# Nanobody design against an anti-sigma factor

The starting design is a nanobody (VHH) with no reliable modeled position on its target, an anti-sigma factor or possibly one domain of it. All structures and binding outcomes here are computed rather than measured.

Target sequence: MATVELRFSALPEHVRTARLVAAAVARRAGVDEAVLDEVRLAVGEACTRAVGLHQHVGITAPVKVSLIEEEKQFSIEVGDEAPHAVPGVKTSGDAVDELEAEEDEMGLAVISGLVDDVEVSAGEDGGLIRMTWPTASAVLPPI

Starting nanobody sequence: QVQLVESGGGLVQPGRSLRLSCAASGYTIEDALMAWYRQAPGKQRELVASIFVSGVTNYADSVKGRFTISRDNGKNTVYLQMNSLKPEDTAVYYCNVPYNNYWGQGTQVTVSS

Predicted starting complex, target first:
């Protein structure tokens, strides 16, 4: 098992780098070339969400992305430090907060449509989205 | 600081079309979920359309089939094509990044005979 951790400031411009690194590591881990576009898109959605949550709440801590290589699977974990609503509980507030809740739900649905194996956990200290793909046993050349 | 400038609004007759533009500066729209909102007088701002990083789009039921959100990453600009306009589409239209707490001045769309 090999793990690479990316930490980047919660700014939209860093999402592009996270997408590119994640795709490169996924290829080296043996993820099928046919799904690498889905890897890029799913990482993009997850990272954009995490950046947005940090900016909305005013959190200065970085967004964390873990790239976890195992023999038969590759996982990407995107973590944030924003407080998350418990499922079924909505925060009352102005229309902006309500609109963001609807778009957050849609964003998670988009990720679930791109990735078959998605786990979402959330709590007062932050959230985590774990995305997993199967891999071949072959070792890919370095990039 | 991020700036979003809406344009393309105007006064039009029912059944006509308009295309709104949202020019972004201070960041790259390719890496962000972008959305169009509207606010009619005396009403709360509502989501009209959104476009995700993946390119997936979402629309309010009231505009589905009539409005199309798109983006041109080369111009760092988001568009809203509004066809078959109705009087109830009259509002100030804003573009924004969801979770962002600042808003531009918007662009007025008025649909009237």
């Amino acid at each position: 098992m090999a793990t690479v951790e990316l930490r980047f400031s919660a700014l939209p411009e860093h999402v592009r780098t996270a997408r590119l690194v994640a795709a490169a590591v996924a290829r080296r881990a043996g993820v099928d070339e046919a799904v690498l576009d889905e890897v890029r898109l799913a990482v993009g959605e997850a990272c954009t969400r995490a950046v947005g949550l940090h900016q909305h709440v005013g959190i200065t801590a970085p967004v964390k992305v873990s790239l976890i290589e195992e023999e038969k699977q590759f996982s990407i974990e995107v973590g944030d430090e924003a407080p998350h609503a418990v499922p079924g509980v909505k925060t009352s507030g102005d229309a902006v907060d309500e609109l963001e809740a609807e778009e957050d739900e849609m964003g998670l649905a988009v990720i679930s449509g791109l990735v078959d194996d998605v786990e979402v956990s959330a709590g007062e200290d932050g959230g985590l989205i774990r995305m997993t793909w199967p891999t071949a046993s072959a070792v890919l050349p370095p990039i | 600081q991020v700036q979003l400038v809406e344009s393309g609004g105007g006064l039009v007759q029912p059944g006509r079309s308009l295309r709104l533009s949202c020019a972004a500066s201070g960041y790259t729209i390719e890496d962000a979920l972008m959305a169009w909102y509207r606010q009619a007088p005396g009403k709360q701002r509502e989501l009209v359309a959104s476009i995700f990083v993946s390119g997936v789009t979402n629309y309010a039921d009231s505009v589905k089939g009539r409005f199309t959100i798109s983006r041109d990453n080369g111009k760092n600009t988001v568009y809203l094509q509004m066809n078959s306009l109705k009087p109830e589409d009259t509002a100030v239209y804003y573009c924004n990044v969801p979770y962002n707490n600042y808003w531009g001045q918007g662009t007025q769309v008025t649909v009237s005979s």

Numbering runs sequentially along each chain, not by an antibody scheme. Each step modifies the reference, meaning the best design so far, and is compared with it.

## CDR3 and CDR1

Step 1 changes Y to I at position 99, in the binder's CDR3, where the tyrosine has no dependable contacts yet. In simulations, the variant is predicted to bind less favorably than the reference. It also lacks a settled pose, so contacts cannot explain the difference. The substitution is dropped.

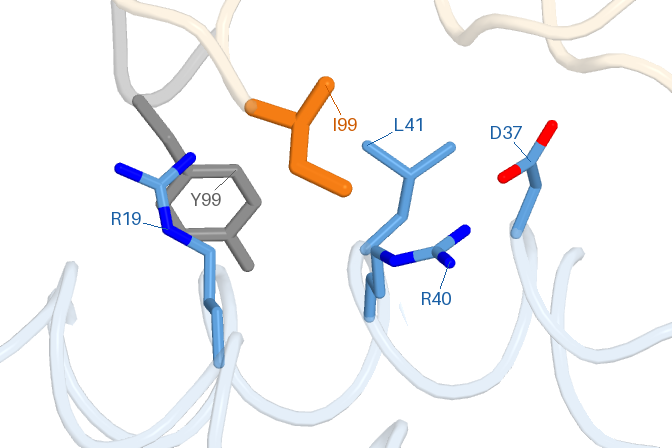
Y to I at position 99 with target R19, D37, R40 and L41, the old binder laid onto the new pose; close-ups show the old side chain in gray, the new in orange and target residues in blue. Throughout, dashed lines are the polar contacts of just the one model drawn; a bond that most other predictions lack is treated as absent in the text.

Step 2 changes A to L at position 32 in CDR1 and P to I at position 98 in CDR3, neither having an established target partner. When the pair is modeled, the complex is stabilized and takes a defined pose. Binder L32 rests against target P12 and V15, while I98 grazes target G52 and E103. Leucine may supply a nonpolar anchor, and removing proline may free the loop, but their shares cannot be separated. This becomes the reference.

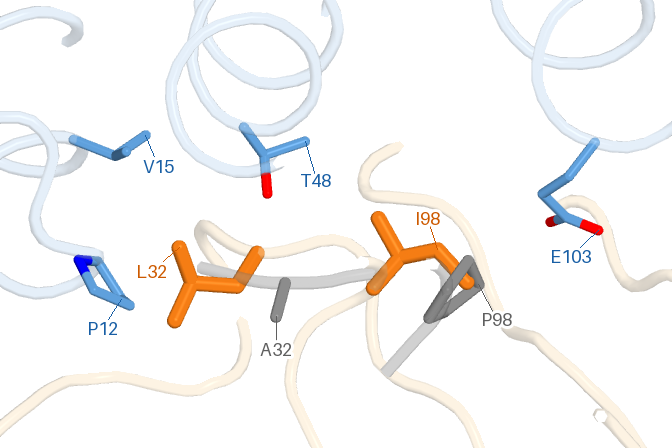
P to I at position 98 and A to L at position 32, with target P12, V15, T48 and E103.

Step 3 changes D to E at position 31 and Y to T at position 99. Binder D31 forms salt bridges with target R16 and R19; Y99 lies against target G52 and E100, hydrogen-bonding to the latter's backbone. The pair is predicted to be strongly affinity-reducing. No reliable pose remains. Glutamate keeps the charge, so its extra length or the loss of the tyrosine ring may be responsible. Neither is kept.

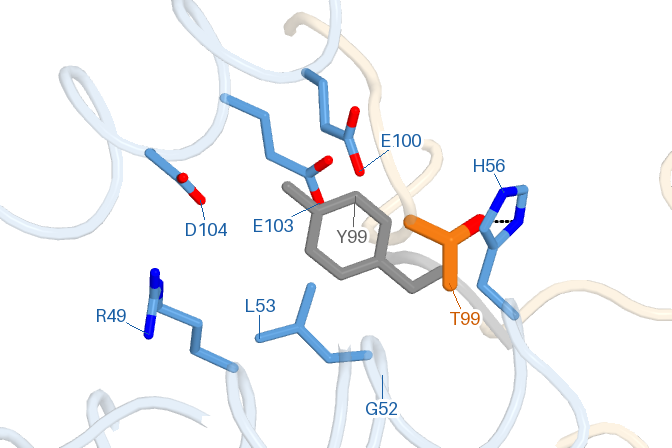
Y to T at position 99, with target R49, G52, H56, E100 and E103.

Step 4 changes N to P at position 101, where the CDR3 asparagine hydrogen-bonds to the backbone of target Q55. The computed consequence is weakened binding. Proline touches target Q55 and H56 but cannot donate a hydrogen bond. The pose shifts: binder Y37 gains target L99 and E103, while L32 leaves target P12 and V15. That exchange is apparently unfavorable, and N101 stays.

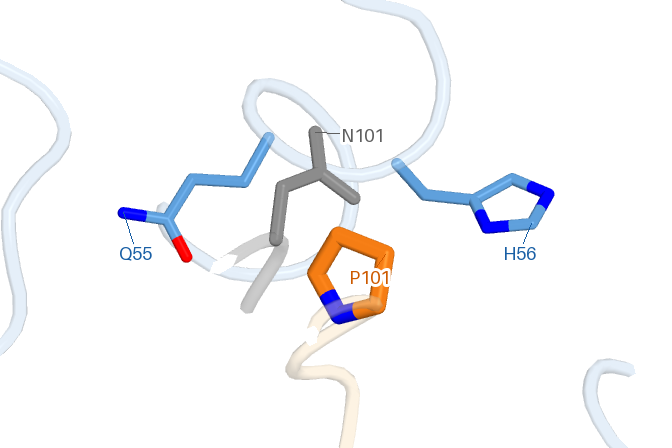
N to P at position 101, with target Q55 and H56.

## CDR2 and the neighboring loops

Step 5 changes D to N at position 31 and S to R at position 54. Binder D31 pairs with target R16 and R19, and S54, in CDR2, hydrogen-bonds to target E45 through both backbone and side chain. These substitutions are expected to weaken the complex greatly. The model no longer places the binder with confidence. Asparagine removes the charge, and arginine may be too long for the serine's site despite the nearby acid. Both are discarded.

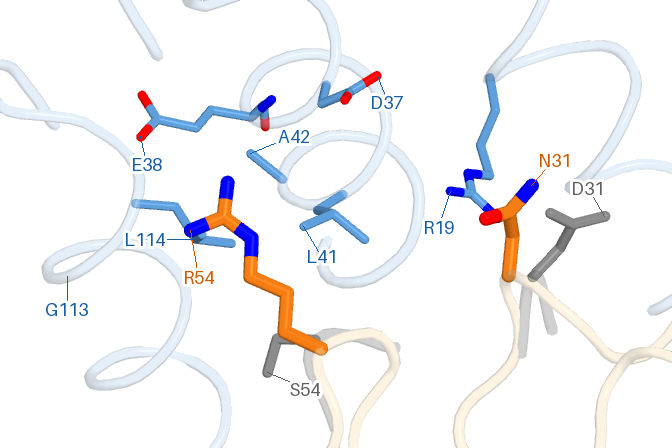
D to N at position 31 and S to R at position 54, laid onto the earlier pose, with target R19, D37, E38 and L41.

Step 6 changes V to L at position 56 and V to P at position 97. These valines contact target V110 and P12, respectively. The variant's predicted binding is weaker than that of the reference. Neither replacement holds a steady contact, and in the shifted pose binder L32 loses target P12 and F52 loses target E103. New contacts from binder L33 and Y37 seem not to compensate, so both valines stay.

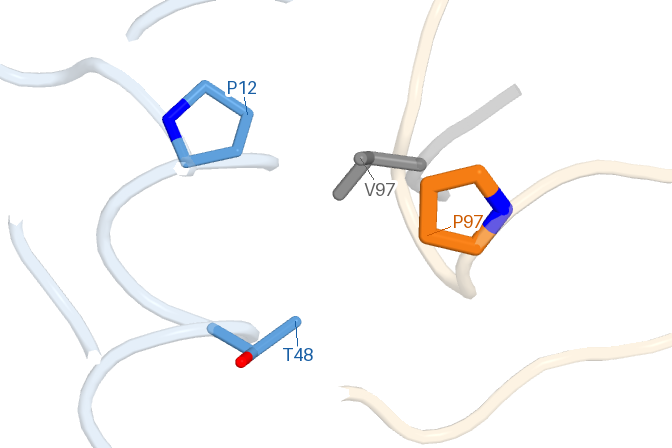
V to P at position 97, with target P12 and T48.

Step 7 changes I to Y at position 98, where the isoleucine only brushes target G52 and E103. In simulations, this variant is predicted to bind more favorably than the reference. Tyrosine packs against target E103, and its broad ring probably fills space that isoleucine leaves open in this pose. Y98 is carried forward.

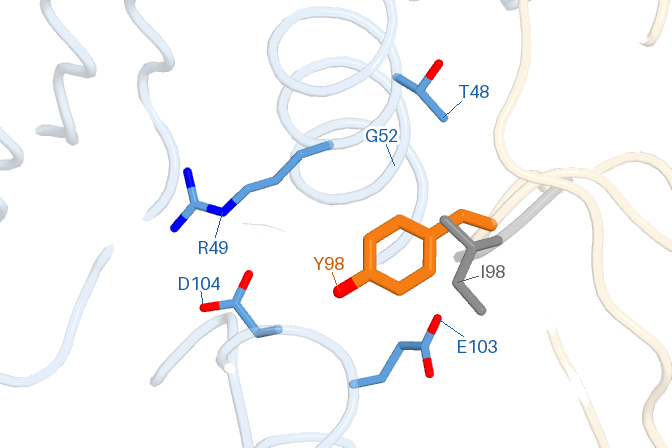
I to Y at position 98, with target T48, R49, G52, E103 and D104.

Step 8 changes L to Y at position 33, where the CDR1 leucine sits against target T48. When this is modeled, the complex is destabilized. Y33 packs against target E103 and hydrogen-bonds to it, and Y98 picks up target T48, but binder L47, S50 and F52 all lose E103. The new ring seems to displace existing partners, so its hydrogen bond brings no net gain. L33 is retained.

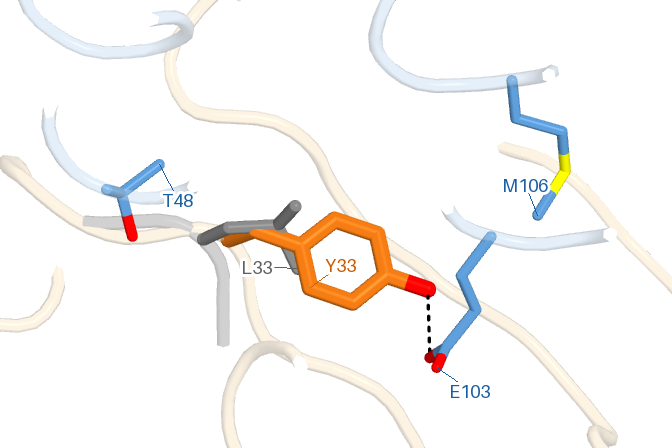
L to Y at position 33, with target T48, E103 and M106.

Step 9 changes D to L at position 31 and S to D at position 54, residues that engage the target's R16–R19 pair and its E45, respectively. The predicted classification is strongly affinity-reducing. The pose becomes uncertain. Leucine cannot form salt bridges, and aspartate would put a negative charge beside target E45; either could explain the loss. The reference is unchanged.

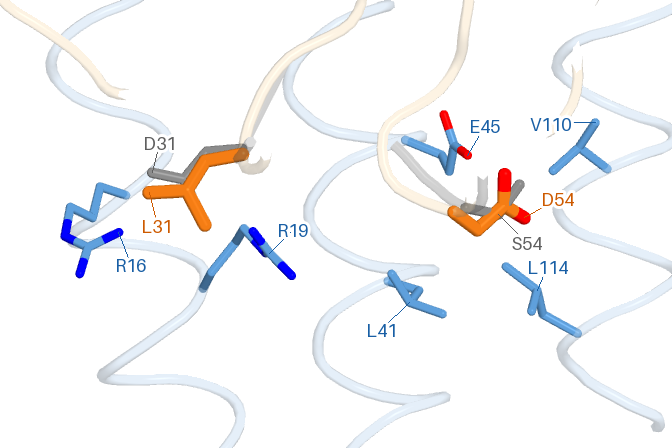
D to L at position 31 and S to D at position 54, laid onto the earlier pose, with target R16, R19, L41 and E45.

Step 10 changes L to M at position 32, S to T at position 54 and Y to W at position 99. Binder L32 touches target P12 and V15, S54 bonds to target E45, and Y99 contacts target G52, H56 and E100. The modeled consequence is greatly weakened binding. No dependable pose survives. Each substitution keeps the general chemistry but alters shape, suggesting a close fit at one or more sites. None is kept.

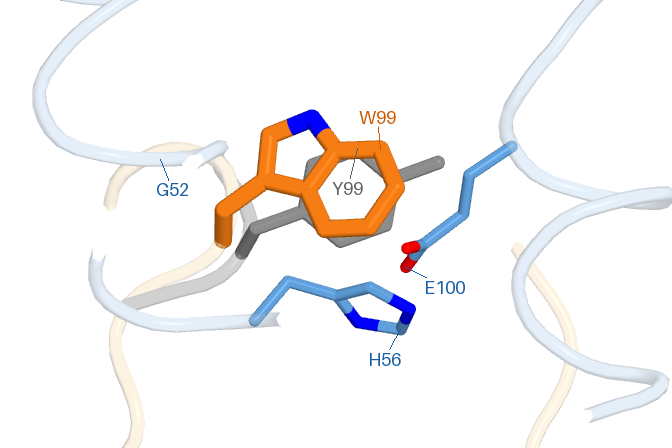
Y to W at position 99, with target G52, H56 and E100.

Step 11 changes F to Q at position 52, T to E at position 57 and Y to D at position 99. Binder F52 covers target E45, E103, M106, G107 and V110; T57 skims target M106; and Y99 meets target G52, H56 and E100. The set is expected to weaken the complex severely. The binder has no settled placement. Losing aromatic surface while adding acids near an acidic helix is a plausible cause, and the set is dropped.

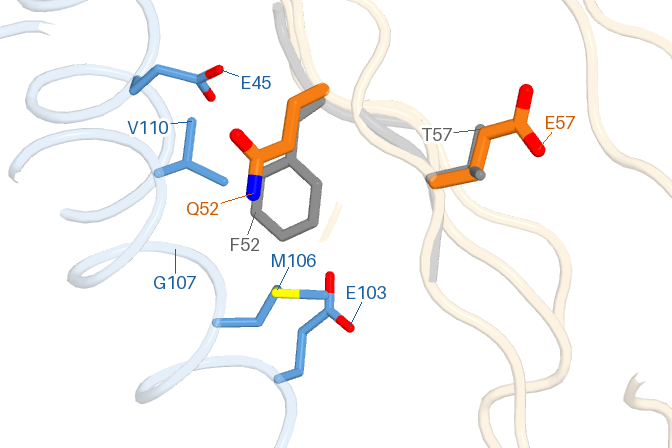
F to Q at position 52 and T to E at position 57, laid onto the earlier pose, with target E45, E103, M106, G107 and V110.

## The helical face around target E45

Step 12 changes L to S at position 33, V to W at position 53 and Y to I at position 98. Binder L33 touches target T48, and Y98 touches target E103. V53 lies on target L41, G44 and E45, its backbone bonding to E45. This variant's computed binding is stronger than that of the reference.

W53 keeps the valine's contacts and also reaches target R19. S33 lightly touches target E45 and T48, and I98 packs against target E103. The pose shifts: binder Y27 trades target E13 for a hydrogen bond to Q55, Y37 gains target L99 and E103, and D31 loses its salt bridge to target R16. Tryptophan plausibly suits the room left by target G44, which has no side chain, but no substitution is isolated. All three enter the reference.

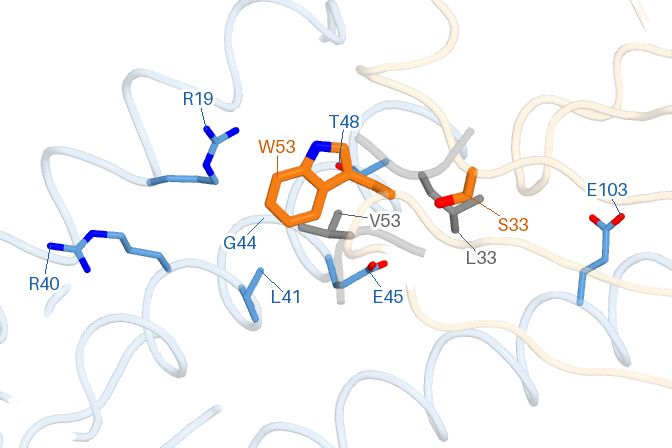
V to W at position 53 and L to S at position 33, with target R19, L41, G44, E45 and T48.

Step 13 changes S to G at position 54, where serine packs against target E45 and bonds to it through backbone and hydroxyl. In simulations, the variant is predicted to bind less favorably than the reference. Glycine keeps only the backbone bond, which suggests that the small polar side chain itself contributes. S54 stays.

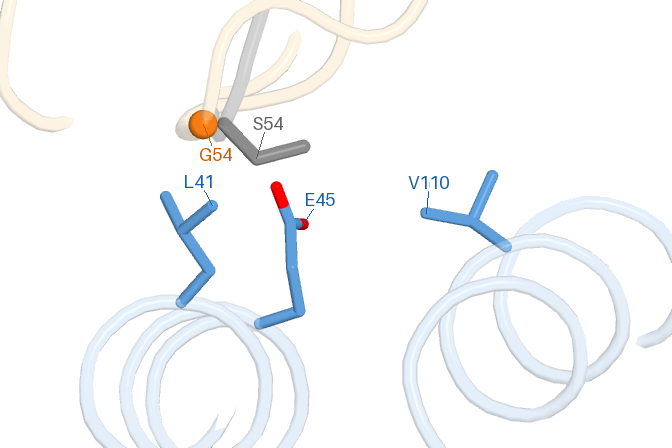
S to G at position 54, with target L41, E45 and V110.

Step 14 changes F to H at position 52, W to S at position 53 and Y to E at position 99. Binder F52 contacts target E45, M106, G107 and V110, and W53 spans target R19, L41, G44 and E45. Y99 now lies on target T48, R49, G52 and G107, with a backbone bond to E103. When these substitutions are modeled, the complex is greatly destabilized. It has no trustworthy pose, probably because much of the aromatic packing gives way to polar groups. All are discarded.

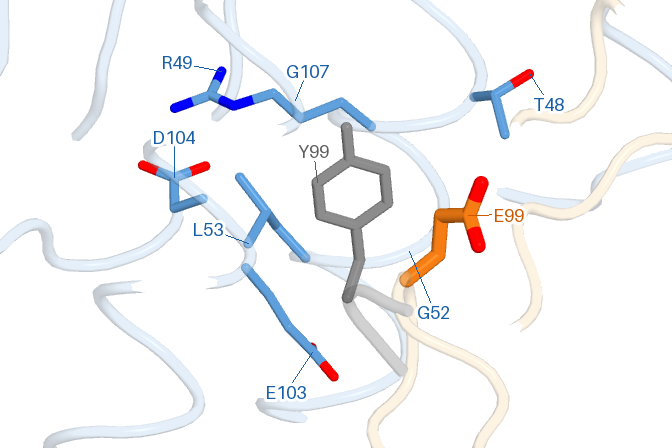
Y to E at position 99, laid onto the earlier pose, with target T48, R49, G52, E103 and G107.

Step 15 changes L to A at position 32, W to A at position 53 and V to K at position 56. The old residues cover target P12, the patch around target G44, and target V110, respectively. The combination is predicted to be strongly affinity-reducing. A32 just reaches target T48, A53 keeps only its backbone bond to target E45, and K56 still touches target V110. Binder D31 gains a salt bridge to target R19, but S54 loses its side-chain bond to E45. Reduced packing and a charge on a nonpolar site may both contribute. The reference stands.

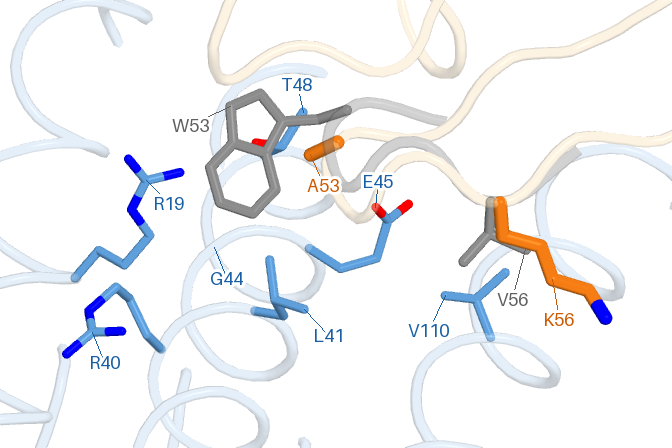
W to A at position 53 and V to K at position 56, with target R19, L41, G44, E45 and V110.

Step 16 changes S to G at position 33, S to T at position 50 and F to N at position 52. Binder S33 grazes target E45 and T48, S50 touches target M106, and F52 bridges target E45, M106, G107 and V110. The predicted consequence is much weaker binding. G33 and T50 make only marginal contact. N52 hydrogen-bonds to target E45, but binder W53 and S54 lose their backbone bonds to it. The ring may be needed to seat CDR2, and new salt bridges from binder E30 and D31 do not rescue the variant. It is set aside.

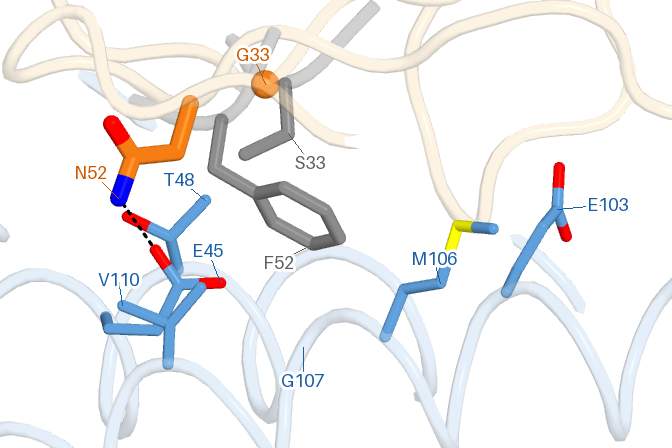
F to N at position 52 and S to G at position 33, with target E45, T48, M106, G107 and V110.

## The loops around target P12 and T48

Step 17 changes Y to F at position 27, L to S at position 32 and Y to L at position 99. Binder Y27 and L32 both touch target P12, Y27 also hydrogen-bonds to target Q55, and Y99 covers target T48, R49, G52 and G107. The set is expected to weaken the complex. F27 and S32 have no stable partners, while L99 moves to target L53, H56, E100 and E103, and binder N100 loses its bonds to target Q55 and H56. A loosened CDR1 and a rearranged CDR3 may share the cost. None of the three is carried forward.

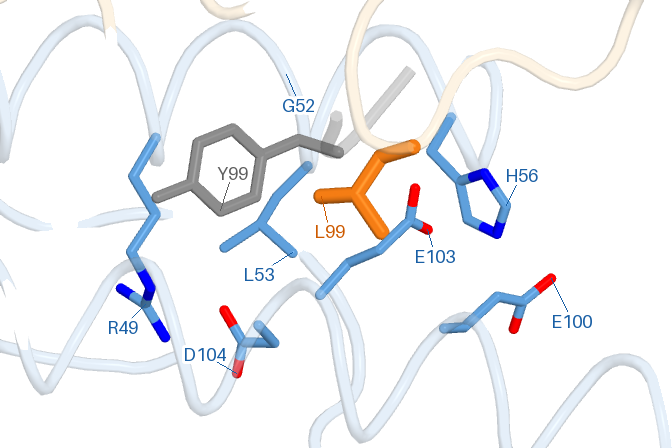
Y to L at position 99, with target G52, L53, H56, E100 and E103.

Step 18 changes L to A at position 32, W to A at position 53 and S to A at position 54. Binder L32 rests on target P12, W53 covers the patch around target G44, and S54 bonds to target E45. This variant's modeled binding is weaker than that of the reference. A32 grazes target T48, A53 touches target E45 and T48, and A54 touches target L41. Both CDR2 backbone bonds to E45 persist, and binder E30 and D31 gain salt bridges, yet these apparently cannot replace the lost side chains. The substitutions are dropped. The loss is smaller than in step 15, suggesting that K56 is more costly than A54 in this background.

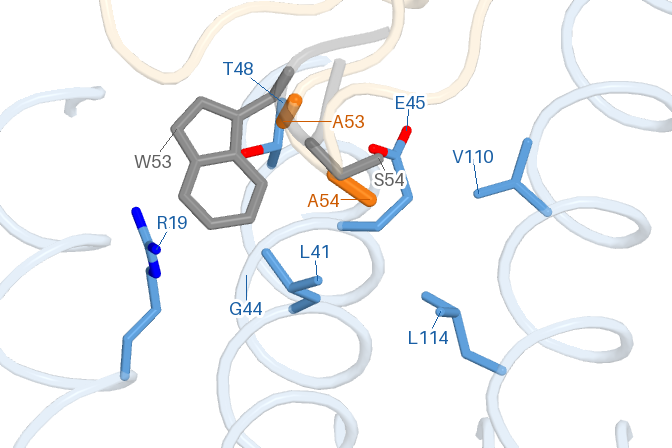
W to A at position 53 and S to A at position 54, with target R19, L41, G44, E45 and T48.

## What the target wants from a binder

The best design comes from step 12. It has a confidently modeled interface and is predicted to bind far better than the start, from which it differs by L32, S33, W53 and I98.

Final nanobody sequence: QVQLVESGGGLVQPGRSLRLSCAASGYTIEDLSMAWYRQAPGKQRELVASIFWSGVTNYADSVKGRFTISRDNGKNTVYLQMNSLKPEDTAVYYCNVIYNNYWGQGTQVTVSS

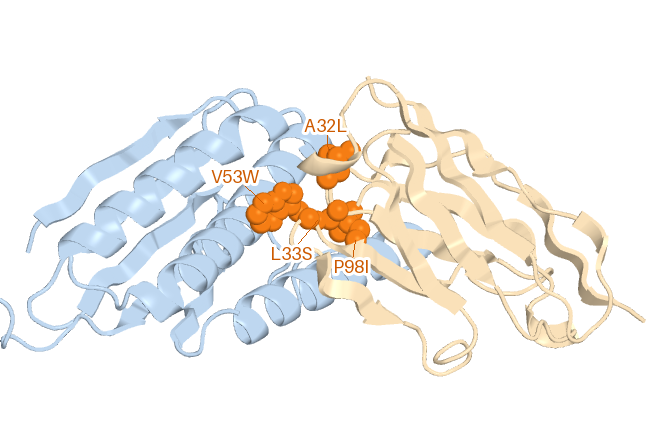
The whole final complex, with the target in pale blue, the binder in pale orange and side chains that differ from the start as orange spheres.

The predictions favor broad packing on the target's helices, supported by well-placed hydrogen bonds. In CDR2, that means aromatic F52 over target M106, G107 and V110, large W53 across target R19, L41 and G44, and nonpolar V56 against target V110. A small hydroxyl-bearing S54 suits target E45 and has the support of a single substitution, whereas the evidence for the other three comes from combined changes.

In CDR1, the predictions favor nonpolar L32 at target P12, with Y27 bonding to target Q55, and disfavor tyrosine at position 33. In CDR3, Y99 covers target T48, R49 and G52, and every variant replacing it fares worse. Position 98 packs against target E103: tyrosine wins the direct comparison in the earlier pose, although the best design carries isoleucine. Binder N96, N100 and N101 hydrogen-bond to target E103, Q55 and E100, respectively. The framework contributes too, with Y37, R45 and W103 around target L99 and L47 on target M106.

The predictions argue against shrinking the aromatic anchors, placing proline at position 101, or adding acids near the target's glutamates. Salt bridges to target R16 and R19 are no substitute for packing: every variant replacing binder D31 fares poorly, always alongside another substitution, but the best design does without those bridges, and several variants predicted to be weaker regain them.